# Tuning a minibinder against a Variovorax DUF1488 protein

The target is a DUF1488 domain-containing protein from an unclassified Variovorax.

Target sequence: MTSDAIYCFDRASVLFSIYPDGLTGRRVIAEISEDALRDLFGATGGGDSLVQACREHFGVIEQTALHHHRRDPTRPVALVTDDFSVSAVVSEA

Starting minibinder: LLRELKKLIKNDPELFKDVKNYVLSFFMEKMNEEGVPNKEFDKIFAEKKKIYDSATSADELIDVLKKDFFNFKEFIKELIKKLKERIKKR

The two are predicted to dock like this:
């Protein structure tokens, strides 16, 4: 589930799976920028550190990604630092 | 083409790891676009990760890529372009 998180240097992001319809349902590939992982989630190095930060904080990252997907299923989910502002984190809306 | 890829990877071990992860991310997205069921997806992705993790040299990586990509030359051309752009950013 969270073990498929992987760094993509071309997108400067960690890619991960979310399951809007549950684990037996459809899979959506989402991404979170390396800058967000460094700014907010403690990543301090290269791809291994970025993936580890994503895994350690996956709860809030996953819920934010699900929120974005459910609001607009036609758009790719690409999370950046601003998606985790105090208002965005609290509301998860 | 192949000589340029080997040169780029040999000089930067972190870049070599990034290349392997880039290839795995490509398969992740491709399998999802193809509609691979979740159980099969997880199994295939774990197998790919094991194969690419075991490739410890540029020559081994190239051998694995030849087996995985029918259009290998086009993939390598794009990969080299992306790597050069990454290196310029540092």
């Amino acid at each position: 589930m969270t073990s498929d998180a992987i760094y993509c240097f071309d997108r400067a992001s960690v890619l991960f799976s979310i399951y809007p319809d549950g684990l037996t349902g459809r899979r959506v590939i989402a991404e979170i920028s390396e800058d967000a992982l460094r700014d907010l989630f403690g990543a301090t190095g290269g791809g291994d550190s970025l993936v580890q930060a994503c895994r350690e904080h996956f709860g809030v990252i996953e819920q934010t990604a699900l929120h974005h997907h459910r609001r607009d299923p036609t758009r790719p989910v690409a999370l950046v630092t601003d998606d985790f502002s105090v208002s965005a984190v609290v509301s998860e809306a | 083409l192949l000589r340029e890829l080997k040169k780029l990877i040999k000089n930067d071990p972190e870049l070599f790891k990034d290349v392997k992860n880039y290839v795995l991310s490509f398969f992740m997205e491709k399998m999802n676009e193809e509609g691979v069921p979740n159980k099969e997806f997880d199994k295939i992705f774990a197998e790919k990760k094991k194969i690419y993790d075991s490739a410890t040299s540029a020559d081994e990586l190239i051998d694995v890529l030849k087996k995985d990509f029918f259009n290998f030359k086009e993939f390598i051309k794009e990969l080299i372009k992306k790597l050069k752009e990454r290196i310029k950013k540092r």

Every structure here is computed, and every effect on binding is a judgment from a prediction model's assessment of the interface, not a measurement.

## Round 1: N21Y and K82L

N21Y with K82L was predicted to be deleterious. On binder helix 2, Y21 kept the asparagine's contact with target I6 and added target Y7 and a hydrogen bond to D48. On helix 5, L82 still touched target F9 and D10 but could not form lysine's salt bridge to D10, a loss that may have outweighed the gains.

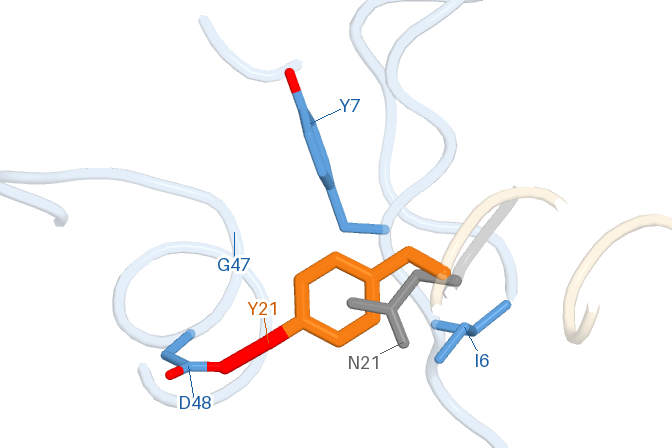
N21Y beside target I6, Y7, G47 and D48, with the old side chain gray, the new one orange and target residues blue. In every panel, a dashed line is a polar contact in that particular model; some don't hold up in repeat predictions, and the text doesn't count them.

## Round 2: N21T and K82Y

Combining N21T and K82Y gave a far poorer predicted binder than the starting design. The variant could not be placed reliably on the target, so its contacts are unknown, although an uncharged tyrosine cannot reproduce the salt bridge to target D10.

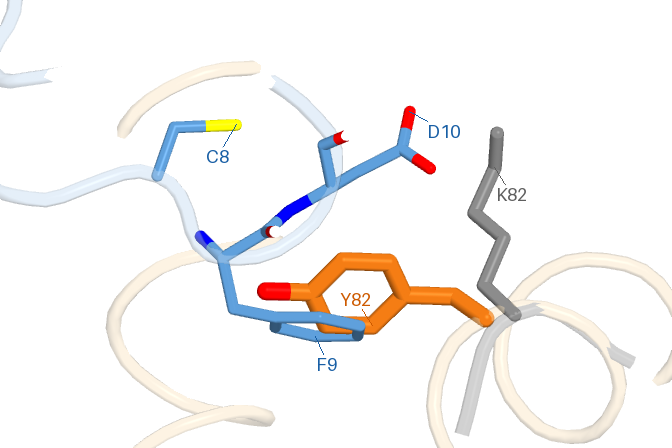
K82Y, laid onto the earlier design's pose, near target C8, F9 and D10.

## Round 3: D18F and M28L

The D18F, M28L variant underperformed in silico. Binder F18 lay against target Y7 and F9, as the aspartate had. Further along helix 2, M28 had spanned target D4, L15, F16 and I29, whereas leucine reached only I29. This patch may need methionine's length and flexibility.

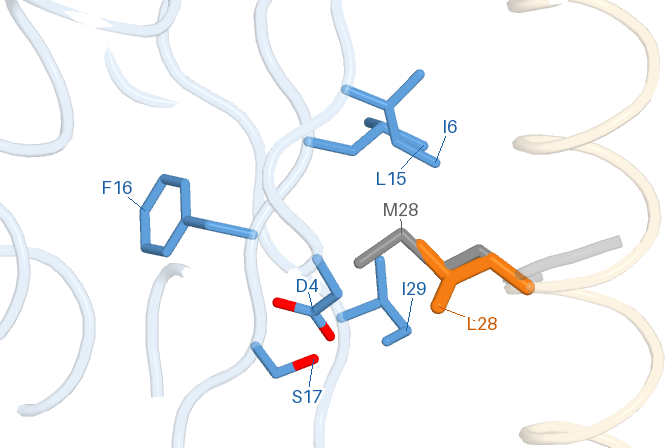
M28L with target D4, I6, L15, F16, S17 and I29.

## Round 4: L24Y and R86K

L24Y plus R86K was predicted to be neutral, and the baseline stayed. Binder Y24 rested on target I6 like the leucine before it, finding no new partner for its ring. On helix 5, K86 kept arginine's contact with target F9 but lost its hydrogen bond to Y7, suggesting that bond was dispensable.

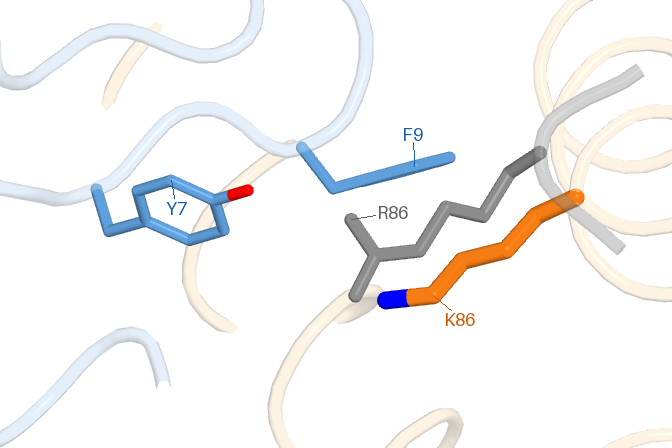
R86K next to target Y7 and F9.

## Round 5: K17S, E29Y and K82Y

With K17S, E29Y and K82Y, the modelled interaction got weaker. Each mutation removed a salt bridge, to target D48, R11 and D10 respectively. Binder S17 made no lasting contact, while Y29 lay across target R11, L15 and I29, and binder Y82 stayed against target F9 and D10. The aromatic packing apparently did not repay the lost charge pairs.

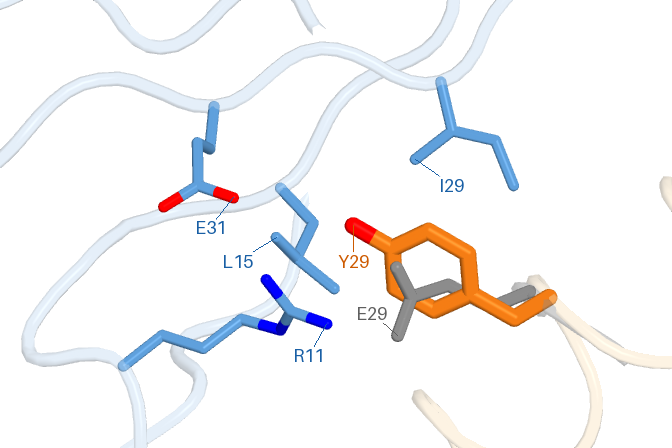
E29Y among target R11, L15, I29 and E31.

## Round 6: F27L, E29L and D42L

Together, F27L, E29L and D42L were computed to be favorable and became the new baseline. Binder L29 gave up glutamate's salt bridge to target R11 but covered target I29 as well as L15, a nonpolar pair well suited to leucine. On helix 3, D42 had only grazed target Y19, whereas L42 settled against target M1.

Binder position 27 had no stable contact in either form. Elsewhere, binder M28 and F45 picked up target I6, though a few other contacts disappeared. Better hydrophobic packing is a plausible explanation, but no single mutation can take the credit.

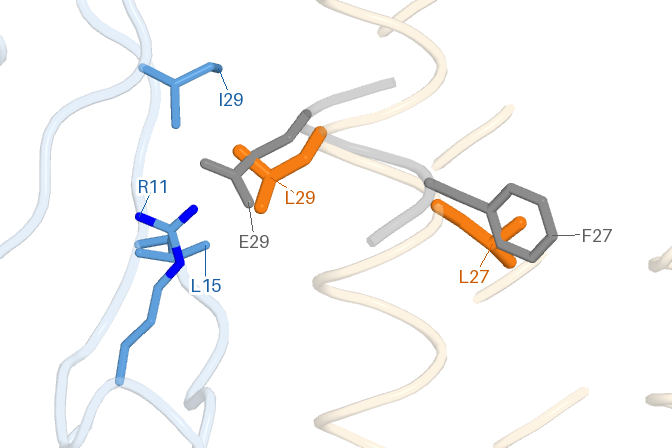
E29L and F27L, shown with target R11, L15 and I29.

## Round 7: P13E and R86K

The P13E, R86K variant outperformed the baseline in silico, and both mutations were carried forward. Binder position 13, in helix 2, had no steady partner before or after. Binder R86 had already lost its hydrogen bond to target Y7, and lysine simply kept the contact with target F9. The contacts do not explain the gain, although replacing proline can stabilize a helix.

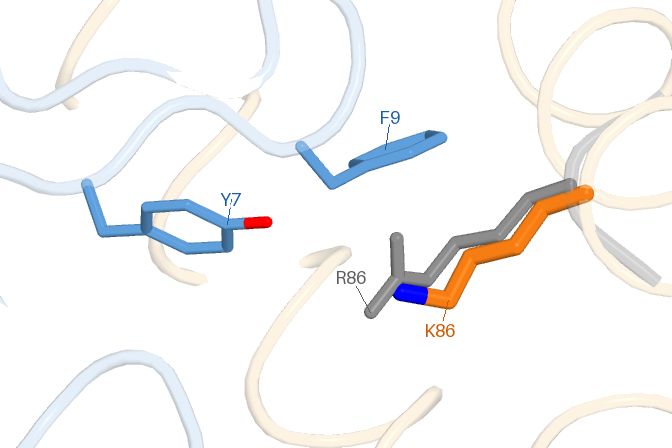
R86K alongside target Y7 and F9.

## Round 8: N32D and S54G

N32D and S54G left the modelled interaction about the same and were not kept. On binder helix 2, D32 turned a hydrogen bond with target R27 into a salt bridge and still touched target I29. Binder position 54 did not engage the target, but glycine could have loosened helix 3 and masked a benefit.

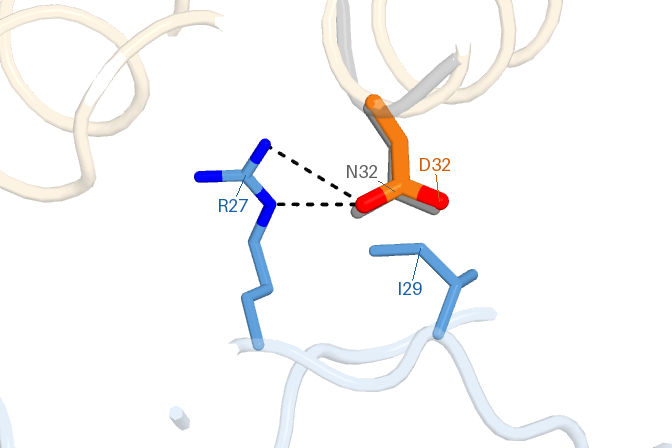
N32D facing target R27 and I29.

## Round 9: Y22V, G35E and N38W

The combination of Y22V, G35E and N38W was predicted to be strongly deleterious. On binder helix 3, N38 had hydrogen-bonded to target R27 and the backbone of L23 and G25. Tryptophan leaned on target M1, Y19 and L23 but made none of those bonds, a likely cost. The smaller binder V22 held target F9 but lost D10, while binder loop position 35 still only brushed target R27.

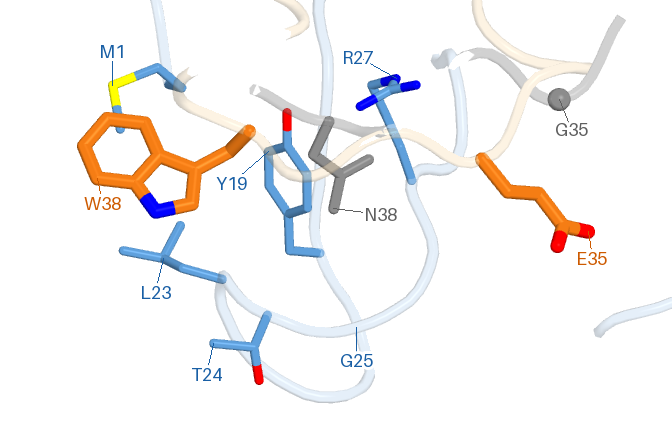
N38W and G35E with target M1, Y19, L23, T24, G25 and R27.

## Round 10: K17R, L24E and K86R

K17R, L24E and K86R produced a much poorer predicted binder. The arginines preserved what the lysines had done, bridging to target D48 and touching target F9, respectively. Binder E24 still met target I6, but binder M28 and F45 both lost hold of that residue. Placing a charge against a hydrophobic side chain may have disturbed the surrounding cluster.

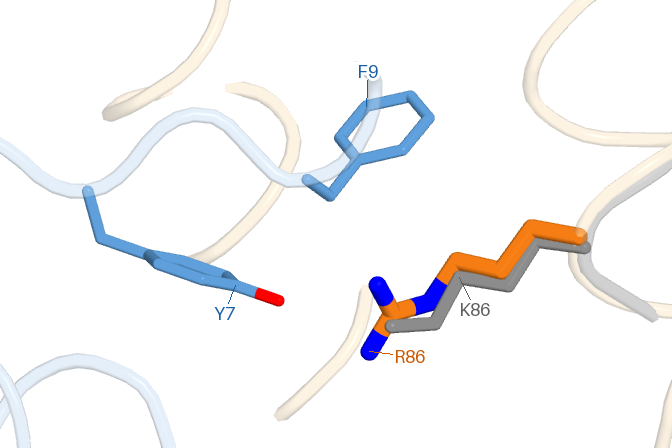
K86R near target Y7 and F9.

## Round 11: L24F, N38D and F41L

The modelled interaction became far weaker with L24F, N38D and F41L. Binder D38 gained a salt bridge to target R27 but lost the bonds to the target loop's backbone, perhaps because aspartate lacks asparagine's side-chain hydrogen-bond donor. Nearby, shrinking binder F41 to leucine removed its contact with target I29. Binder F24 remained on target I6.

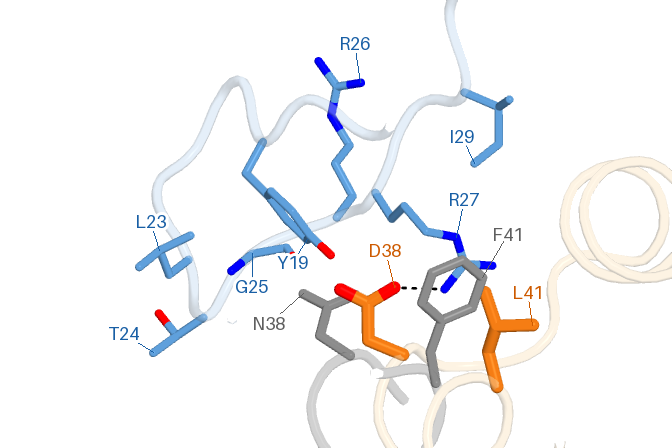
N38D and F41L beside target Y19, L23, T24, G25, R26, R27 and I29.

## Round 12: S25N and K82Y

S25N paired with K82Y was computed to be highly unfavorable. On helix 2, N25 kept serine's contact with target C8 and added target I6 and a hydrogen bond to the Y7 backbone. However, binder Y82 forfeited the salt bridge to target D10, and binder K86 slipped off target F9. The recurring penalty points toward K82, though crowding at position 25 remains possible.

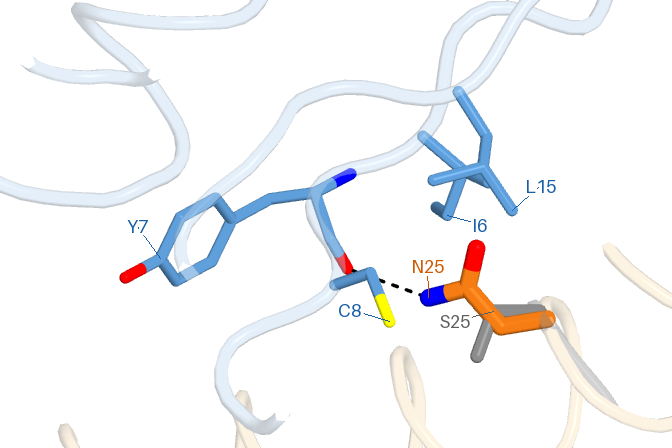
S25N with target I6, Y7, C8 and L15.

## Round 13: N32D and F69I

N32D returned with F69I, and the pair was predicted to be beneficial, setting a new baseline. Binder D32 again formed a salt bridge with target R27, and binder Y22 regained target C8. Position 69, in a binder loop, made no persistent target contact either way. Since N32D was neutral alongside S54G, the accompanying mutation seems to matter, and the salt bridge alone cannot be credited.

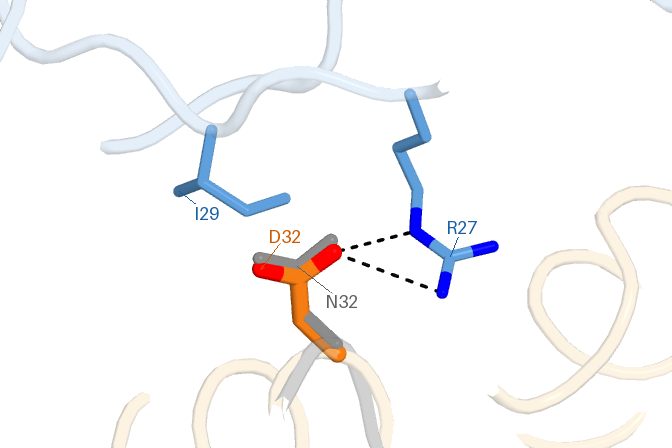
N32D next to target R27 and I29.

## Round 14: D18N, M28I and L42E

The variant carrying D18N, M28I and L42E underperformed in silico. Like leucine earlier, isoleucine at binder position 28 reached only target I29, abandoning D4, I6 and L15. Binder E42 traded target M1 for a salt bridge to R27, while binder D32 lost its own, suggesting competition for the same arginine. Binder N18 stayed against target F9.

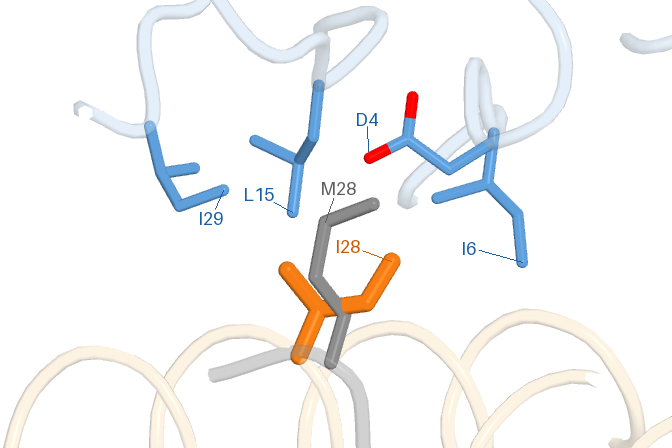
M28I among target D4, I6, L15 and I29.

## Round 15: V36T and L42K

V36T with L42K made a poorer predicted binder. Binder loop residue 36 kept its hydrogen bond to target R27, as might be expected of a bond made through the backbone. Binder K42 lost leucine's packing against target M1 and merely skimmed target S3, making it the likelier cause.

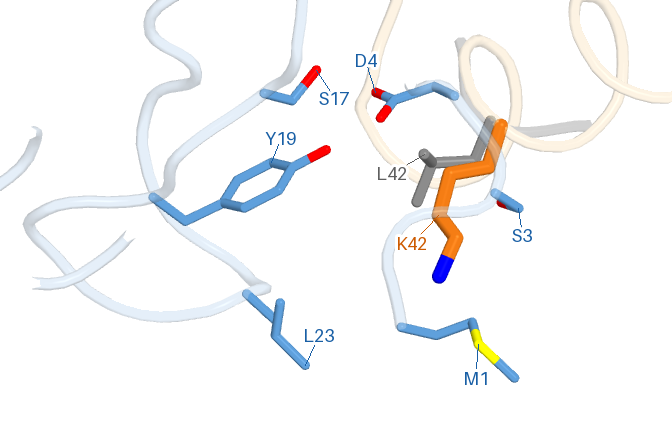
L42K with target M1, S3, D4, S17, Y19 and L23.

## Round 16: N21F, D32E and K82E

N21F, D32E and K82E were computed to be strongly unfavorable together. Binder F21 shifted from target I6 to Y7, G47 and D48, while binder E32 retained the salt bridge to target R27. Binder E82 put a negative charge beside target D10, probably turning attraction into repulsion, and binder L79 lost target F9.

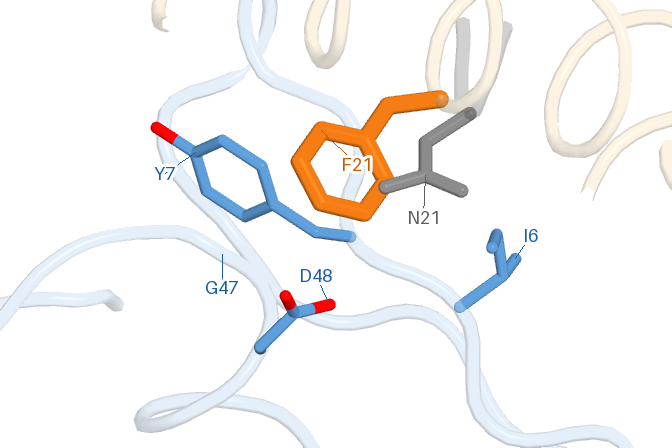
N21F beside target I6, Y7, G47 and D48.

## The resulting design

The best design came from round 13 and was a far better predicted binder than the start, with a confidently modelled interface. It carried P13E, F27L, E29L, N32D, D42L, F69I and R86K.

Final sequence: LLRELKKLIKNDEELFKDVKNYVLSFLMLKMDEEGVPNKEFLKIFAEKKKIYDSATSADELIDVLKKDIFNFKEFIKELIKKLKEKIKKR

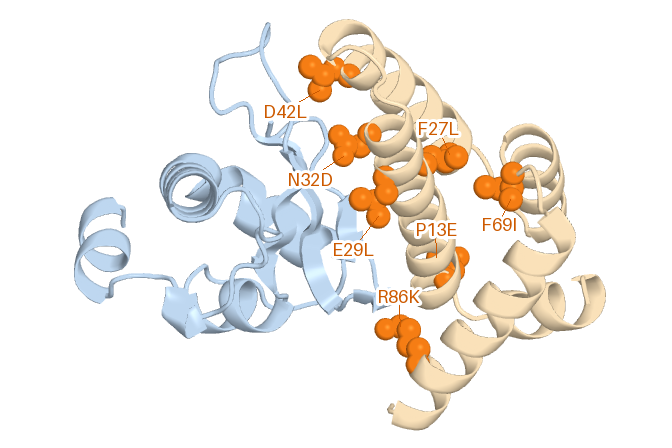
The final complex, with the target pale blue, the binder pale orange and side chains that differ from the start as orange spheres.

## What this target wants

Because mutations always came in groups, the preferences at individual positions are inferences. The predictions favor nonpolar coverage of the target's strand residues I6, L15 and I29, supplied by binder L24, M28, L29, F41 and F45, with binder L42 reaching target M1. Target F9 is surrounded by binder D18, Y22, L79, K82, L83 and K86.

Around that packing, they favor well-matched polar partners: binder K82 for target D10, binder K17 for target D48, binder D32 for target R27, and binder N38 for the target backbone at L23 and G25.

They disfavor replacing binder K82 or N38, swapping M28 for a branched residue, and putting a charge at position 24 or 42. New contacts, even salt bridges, did not rescue the variants that gave up K82, N38 or M28.